Engineer: The target is a nucleotidyltransferase family protein from Enterococcus innesii, and its site sets greasy side chains beside a cluster of acids. How does one nanobody satisfy both?

The target: MMYTLTEIKQIVLPIAKKYGVAEMYLFGSYARGEADEQSDLDFAVKEDASGYLIDHYFSFVEELETAFQKEIDLIFLDSVNESATRFANRFAPRFEKDKVKVA

The starting nanobody: QVQLVESGGGLVQPGGSLRLSCAASRSLSDFITLGWYRQAPGKERESVASHIPGGMAIYADSVKGRFTISRDNAKNTVYLQMNSLKPEDTAVYYCTTKDPFETGRSWGQGTQVTVSS

A model of the two together, with the target as the first chain:
């Protein structure tokens, strides 16, 4: 299955609200317009002040995977932005270039 | 590409402990997630534990308080410490990683864990 950006936004918005997501971004092949039928959906999120999202991480991922019938990879931007790790330094410039806000 | 090799599986009695290891052929700092999945006979593969960026560990509800994920970046190795094992933990355990800029996940070949009296 492939999805348009409009379809992705429509699907994620109610789920993001349910789980206390403050900001949600698409990245990877879908964000770059390079997706095909086999492409994963890659999302990055910031949680709101409730802390509900982190406590229900696997449930959130499972609900997204069910809605899209695709594998979902999810990054917490809160964790990446506070880290001076090699991953954060590799990830942040590429993500900032490619990101597309979806919620 | 990354090669992942799991080890440390085996047969253990209920209440016992095992420590799984996953050696990666590449720096662990290159990956968005480092995690463990498992698949029991006749069941779908399920998430068990993951490290996400920033060193945060996430666990499935069924293993919280019993399993601990950790890593040694110098050895490019991810660990899963499994305590208070139950028969329902019987499965093939897979190490997995995701590079955020590549399609698909990388998987090891798996290591069998059997919890039986």
């Amino acid at each position: 299955m492939m999805y348009t950006l409009t379809e992705i936004k429509q699907i994620v918005l109610p789920i993001a609200k349910k789980y206390g997501v403050a900001e949600m971004y698409l990245f990877g092949s879908y964000a770059r317009g390079e997706a095909d039928e086999q492409s994963d959906l890659d999302f990055a999120v910031k949680e709101d002040a409730s802390g509900y999202l982190i406590d229900h991480y696997f449930s959130f991922v499972e609900e997204l995977e069910t809605a899209f019938q695709k594998e979902i990879d999810l990054i917490f931007l809160d964790s990446v932005n506070e880290s001076a790790t090699r991953f954060a330094n590799r990830f942040a410039p590429r993500f900032e270039k490619d990101k597309v806000k979806v919620a | 590409q990354v090669q992942l090799v799991e080890s440390g599986g085996g047969l253990v009695q209920p209440g016992g402990s095992l420590r799984l290891s996953c050696a990666a052929s590449r720096s662990l700092s290159d990956f968005i997630t480092l995690g463990w999945y498992r698949q029991a006979p006749g069941k779908e593969r399920e998430s068990v534990a993951s490290h996400i960026p920033g060193g945060m560990a996430i666990y499935a509800d069924s293993v919280k308080g019993r399993f601990t994920i950790s890593r040694d970046n110098a050895k490019n190795t991810v660990y899963l410490q499994m305590n208070s094992l139950k028969p329902e933990d019987t499965a093939v355990y897979y190490c997995t990683t995701k590079d955020p800029f590549e399609t698909g996940r990388s998987w090891g070949q798996g290591t069998q864990v059997t919890v039986s009296s």

Analyst: Every structure and outcome here is computed, and none comes from measurement. Numbering is sequential along each chain, with no antibody scheme.

Engineer: Take I to L at position 52 of the binder, in CDR2, where isoleucine rests on target F76.

Analyst: Predicted affinity rises, making this the baseline. Leucine, branching farther out, reaches target Y57 as well, which probably helps. Binder P53 gains a backbone hydrogen bond to target S79, although CDR1 loses contact with target R86.

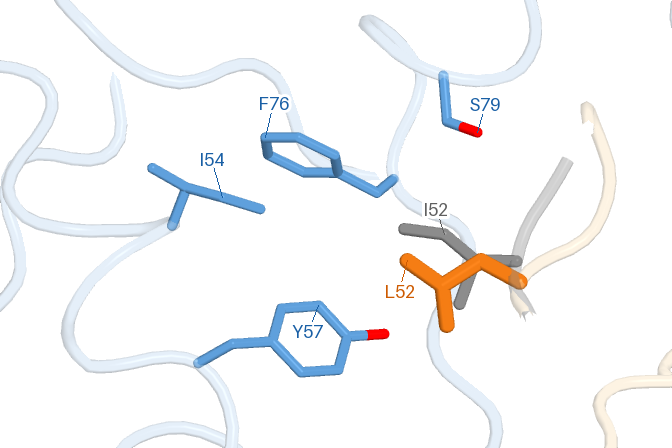
I to L at position 52 near target Y57 and F76, with the old side chain gray, the new orange and the target blue. Dashes in these pictures mark polar contacts in a single prediction; the text counts only contacts that most of the models share.

Engineer: And I to L at position 58? This CDR2 isoleucine lies against target I54, Y57 and F58.

Analyst: That is predicted to impair binding, so isoleucine stays. Leucine misses target I54, and binder L52 loses target Y57, suggesting looser packing.

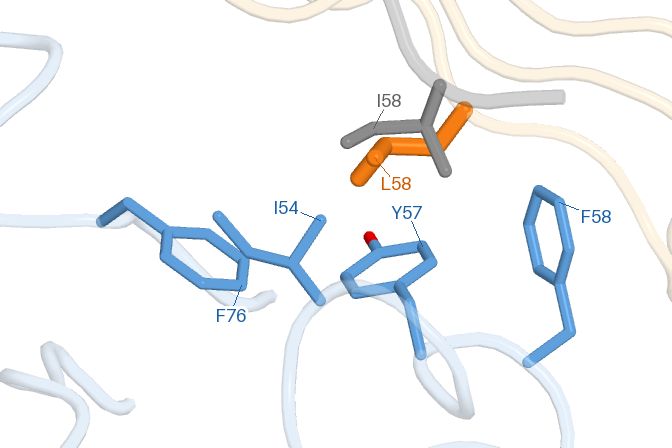
I to L at position 58, near target I54, Y57 and F58.

Engineer: What about P to R at position 100 with G to Y at position 104? In CDR3, the proline touches target I75 and the glycine backbone hydrogen-bonds to target D40.

Analyst: Predicted affinity falls sharply, and both edits are dropped. No reliable pose emerges. Arginine may suit that nonpolar spot poorly, but the effects cannot be separated.

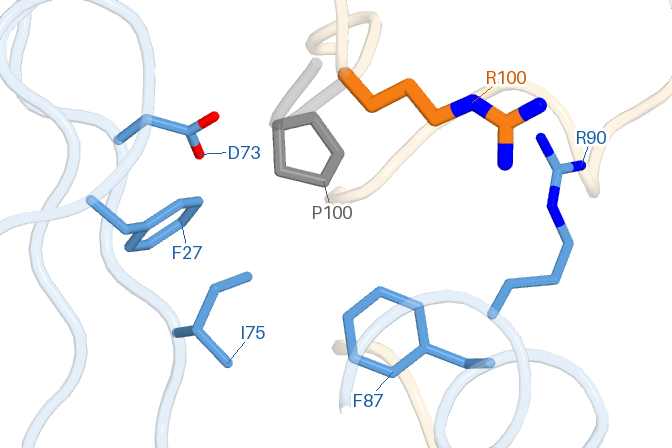
P to R at position 100, overlaid on the earlier pose, near target I75 and F87.

Engineer: F to L at position 101? That CDR3 ring leans on target F91 and R94.

Analyst: Predicted affinity holds level, as does the baseline. The pose shifts, and leucine meets target R90 and R94. The ring appears dispensable.

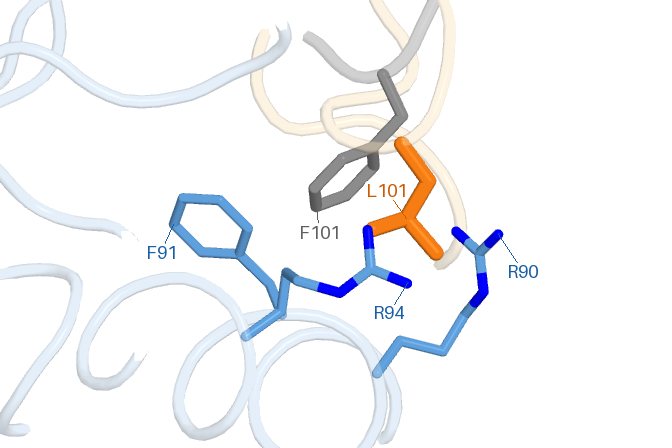
F to L at position 101, near target R90, F91 and R94.

Engineer: And F to T at position 101, replacing the same ring?

Analyst: This variant is predicted to bind more tightly and becomes the baseline. Threonine only grazes target R32 and R94, but binder I32, P53 and P100 gain contacts with target F27, I75 and F91, respectively. A smaller residue may let them settle in.

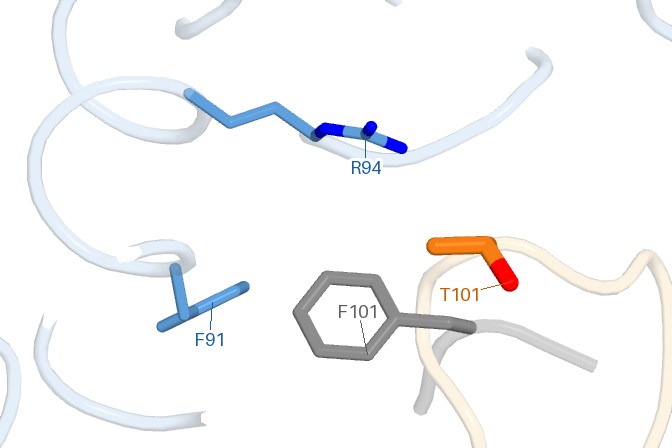
F to T at position 101, near target F91 and R94.

Engineer: On this baseline, what about I to L at position 58, still against target I54, Y57 and F58?

Analyst: The modelled interaction is essentially unchanged, and isoleucine remains. Leucine now keeps those partners, so its earlier cost seems to depend on context.

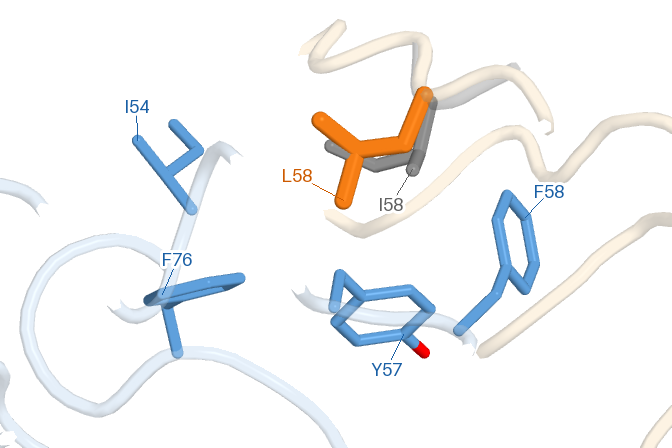
I to L at position 58, near target I54, Y57 and F58.

Engineer: D to S at position 99? This CDR3 aspartate currently has no stable target partner.

Analyst: Predicted affinity is lower, so aspartate stays. Serine has no partner either, leaving the loss unexplained by contacts.

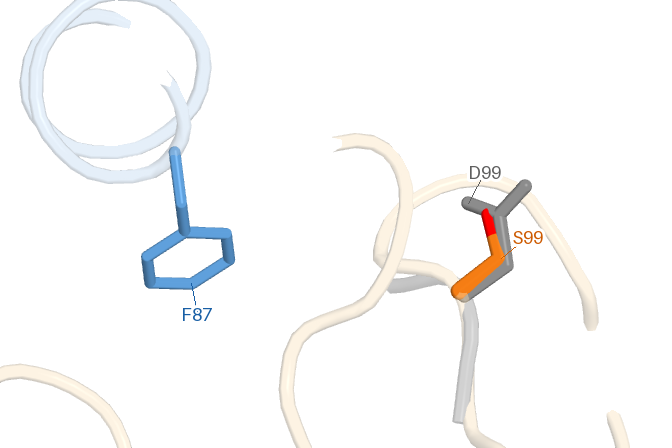
D to S at position 99, near target F87.

Engineer: D to T at position 30, in CDR1, where aspartate brushes target F87?

Analyst: The modelled interaction gets weaker, and the edit is discarded. Threonine skims target R86, while binder I32 loses target F27 and F87. That disturbed packing may outweigh the contacts gained elsewhere.

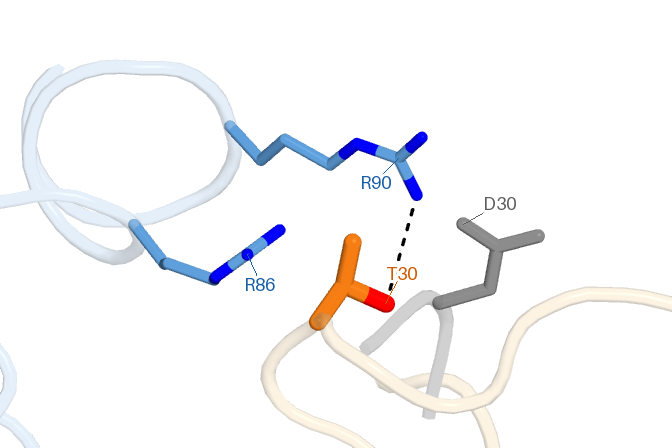
D to T at position 30, with the old binder overlaid on the new pose, near target R86 and R90.

Engineer: Consider L to I at position 52 with K to L at position 98. The leucine contacts target Y57 and F76, and the CDR3 lysine forms salt bridges with target D40 and D42.

Analyst: The pair is predicted to impair binding severely, so neither is kept. The pose becomes uncertain. Losing a positive charge among acids is a plausible cause, but this also reverses an earlier gain.

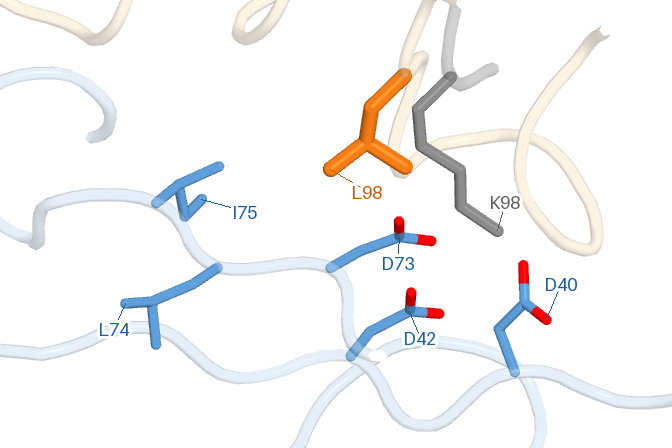
K to L at position 98, near target D40, D42 and D73.

Engineer: L to G at position 52, removing the side chain that meets target Y57 and F76?

Analyst: Predicted affinity is far lower, so leucine stays. There is no dependable pose. Glycine presumably leaves those rings uncovered and loosens the loop.

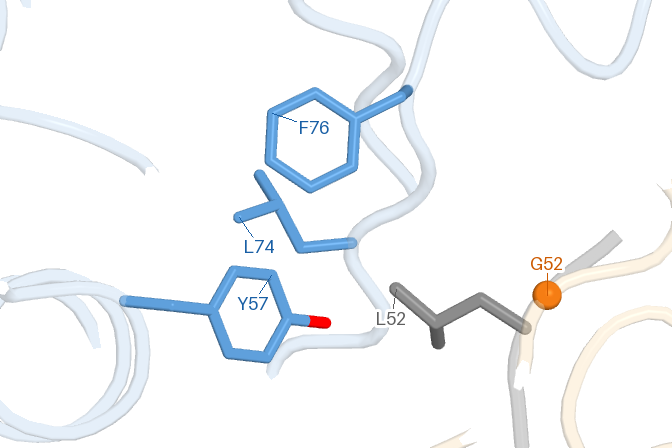
L to G at position 52, near target Y57 and F76.

Engineer: T to E at position 33? This CDR1 threonine lightly touches target D73 and I75.

Analyst: The variant is predicted to bind more weakly and is set aside. Glutamate grazes target Y57 instead, and binder T103 loses its backbone hydrogen bond with target D40. Repulsion from target D73 may contribute.

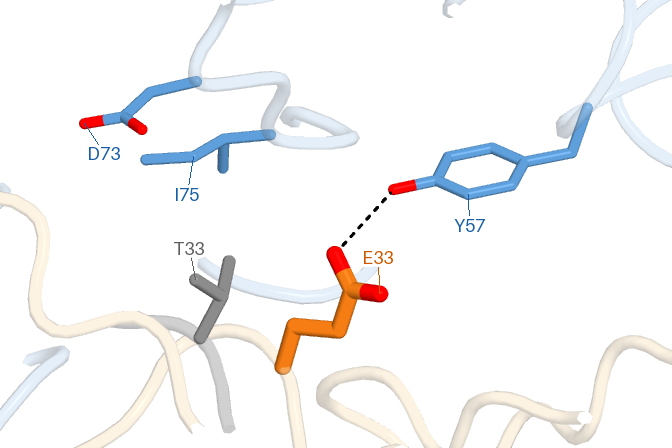
T to E at position 33, near target Y57, D73 and I75.

Engineer: D to F at position 30 with F to Y at position 31? Both old residues just skim target F87.

Analyst: The modelled interaction gets much weaker, and the baseline stands. Without a trustworthy pose, added bulk and lost charge are only suspects, and neither edit can be singled out.

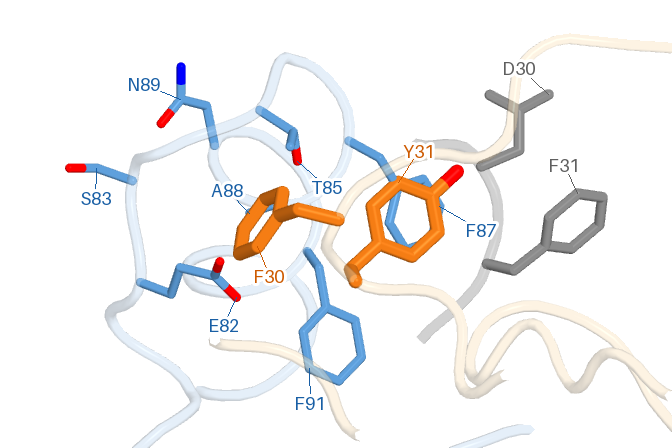
D to F at position 30 and F to Y at position 31, overlaid on the earlier pose, near target T85, F87 and F91.

Engineer: T to S at position 103? In CDR3, threonine touches target S39 and pairs backbone to backbone with target D40.

Analyst: Predicted affinity hardly moves, and threonine is retained. Serine preserves both interactions, so the methyl group seems unimportant.

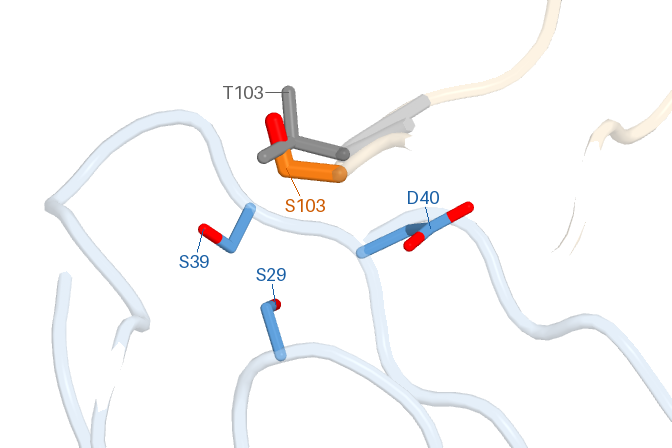
T to S at position 103, near target S39 and D40.

Engineer: L to V at position 52, against target Y57 and F76?

Analyst: Predicted affinity falls steeply, leaving leucine in place. The binder cannot be placed with confidence. Valine is probably too short to span the rings.

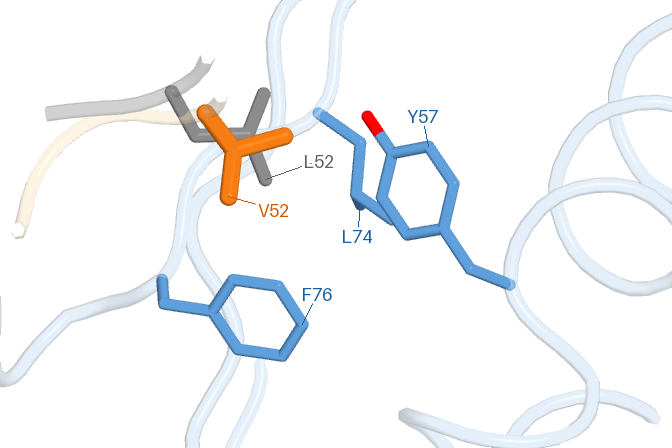
L to V at position 52, near target Y57 and F76.

Engineer: G to R at position 104, where glycine now has only slight contact with target D40?

Analyst: This is predicted to improve binding and gives a new baseline. Arginine lies against target Q38, and binder R105 gains a backbone hydrogen bond to target D40. Positive charge may also suit the nearby acids.

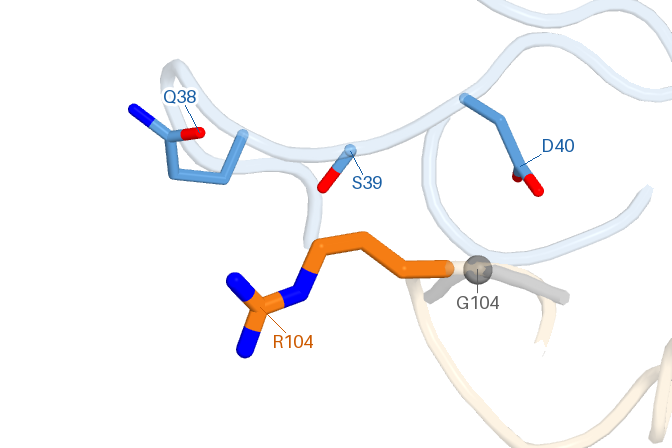
G to R at position 104, near target Q38, S39 and D40.

Engineer: S to Y at position 29 with R to H at position 105? The CDR1 serine brushes target F87 and R90. The CDR3 arginine forms salt bridges with target E71 and D73 and hydrogen-bonds to the target's I72 backbone.

Analyst: Predicted affinity falls, and neither edit survives. Tyrosine only skims target F87. Histidine hydrogen-bonds to target D40 and E71 but forms no salt bridges, a likely cost, though the pairing prevents firm attribution.

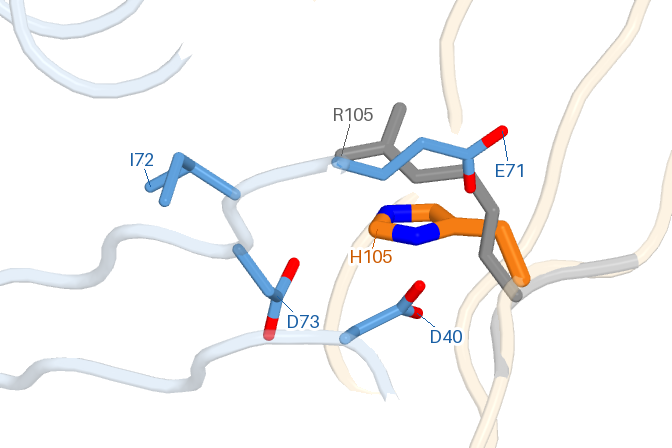
R to H at position 105, near target D40, E71, I72 and D73.

Engineer: L to W at position 52, again beside target Y57 and F76?

Analyst: Tryptophan is predicted to bind more weakly, so leucine remains. It keeps both rings, reaches target I75 and hydrogen-bonds to the target's L74 backbone. However, binder P53 loses target I75 and binder W107 loses target E71, suggesting that its bulk displaces other residues.

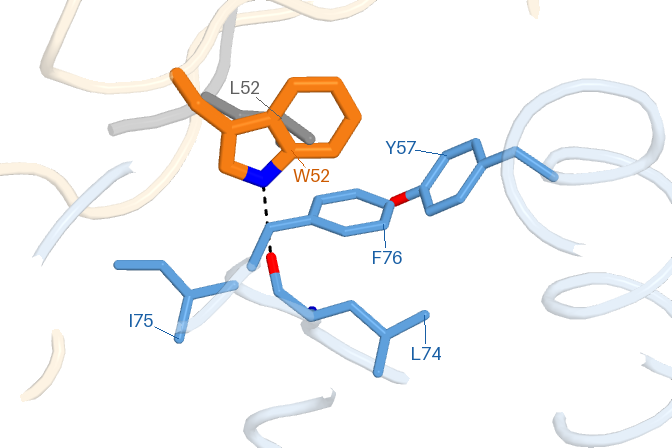
L to W at position 52, near target Y57, L74, I75 and F76.

Engineer: P to L at position 53 with M to I at position 56? In CDR2, proline contacts target I75 and F87, and methionine target F76.

Analyst: The modelled interaction gets stronger, and both edits are kept. Isoleucine retains target F76. Leucine adds target S79, V80 and F91, plus a backbone hydrogen bond to S79. It probably fills that hydrophobic patch better, although neither edit is assessed alone.

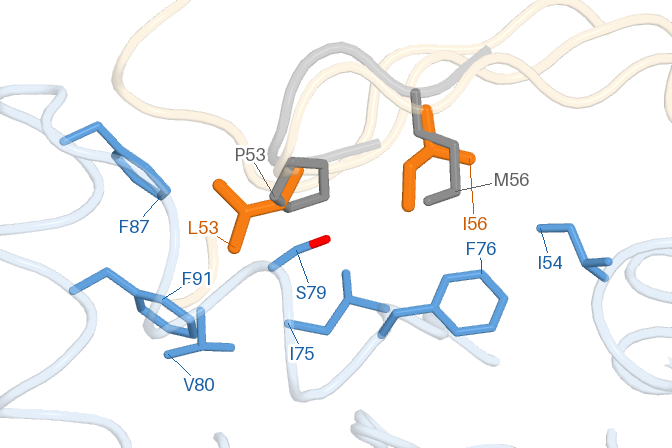
P to L at position 53 and M to I at position 56, near target I75, F76, V80, F87 and F91.

Engineer: Which design comes out best overall?

Analyst: That last variant, carrying L52, L53, I56, T101 and R104. Its interface is confidently modelled, and its predicted affinity is far higher than the starting design's.

Its sequence: QVQLVESGGGLVQPGGSLRLSCAASRSLSDFITLGWYRQAPGKERESVASHLLGGIAIYADSVKGRFTISRDNAKNTVYLQMNSLKPEDTAVYYCTTKDPTETRRSWGQGTQVTVSS

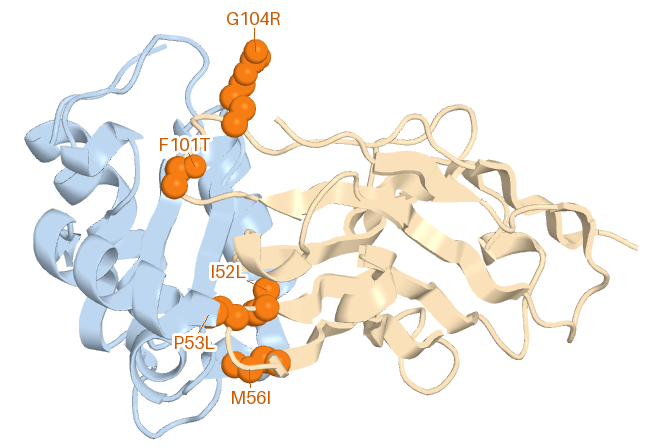
The final complex, with the target pale blue, the binder pale orange and changed side chains as orange spheres.

Engineer: So what does this target want?

Analyst: The predictions favor aliphatic side chains on its hydrophobic surface: binder L52 across target Y57 and F76, I58 against target I54, Y57 and F58, and I32, L53 and P100 around target F87 and F91. For the acidic region, they favor positive charge, with binder K98 at target D40 and D42, R105 at target E65 and D73, and R104 alongside at target Q38.

They also favor a small polar residue at binder position 101 and keeping aspartate at 30 and 99. They weigh against shrinking position 52 or enlarging it to tryptophan, against glutamate at 33 and, less certainly, against removing the charges at 98 and 105.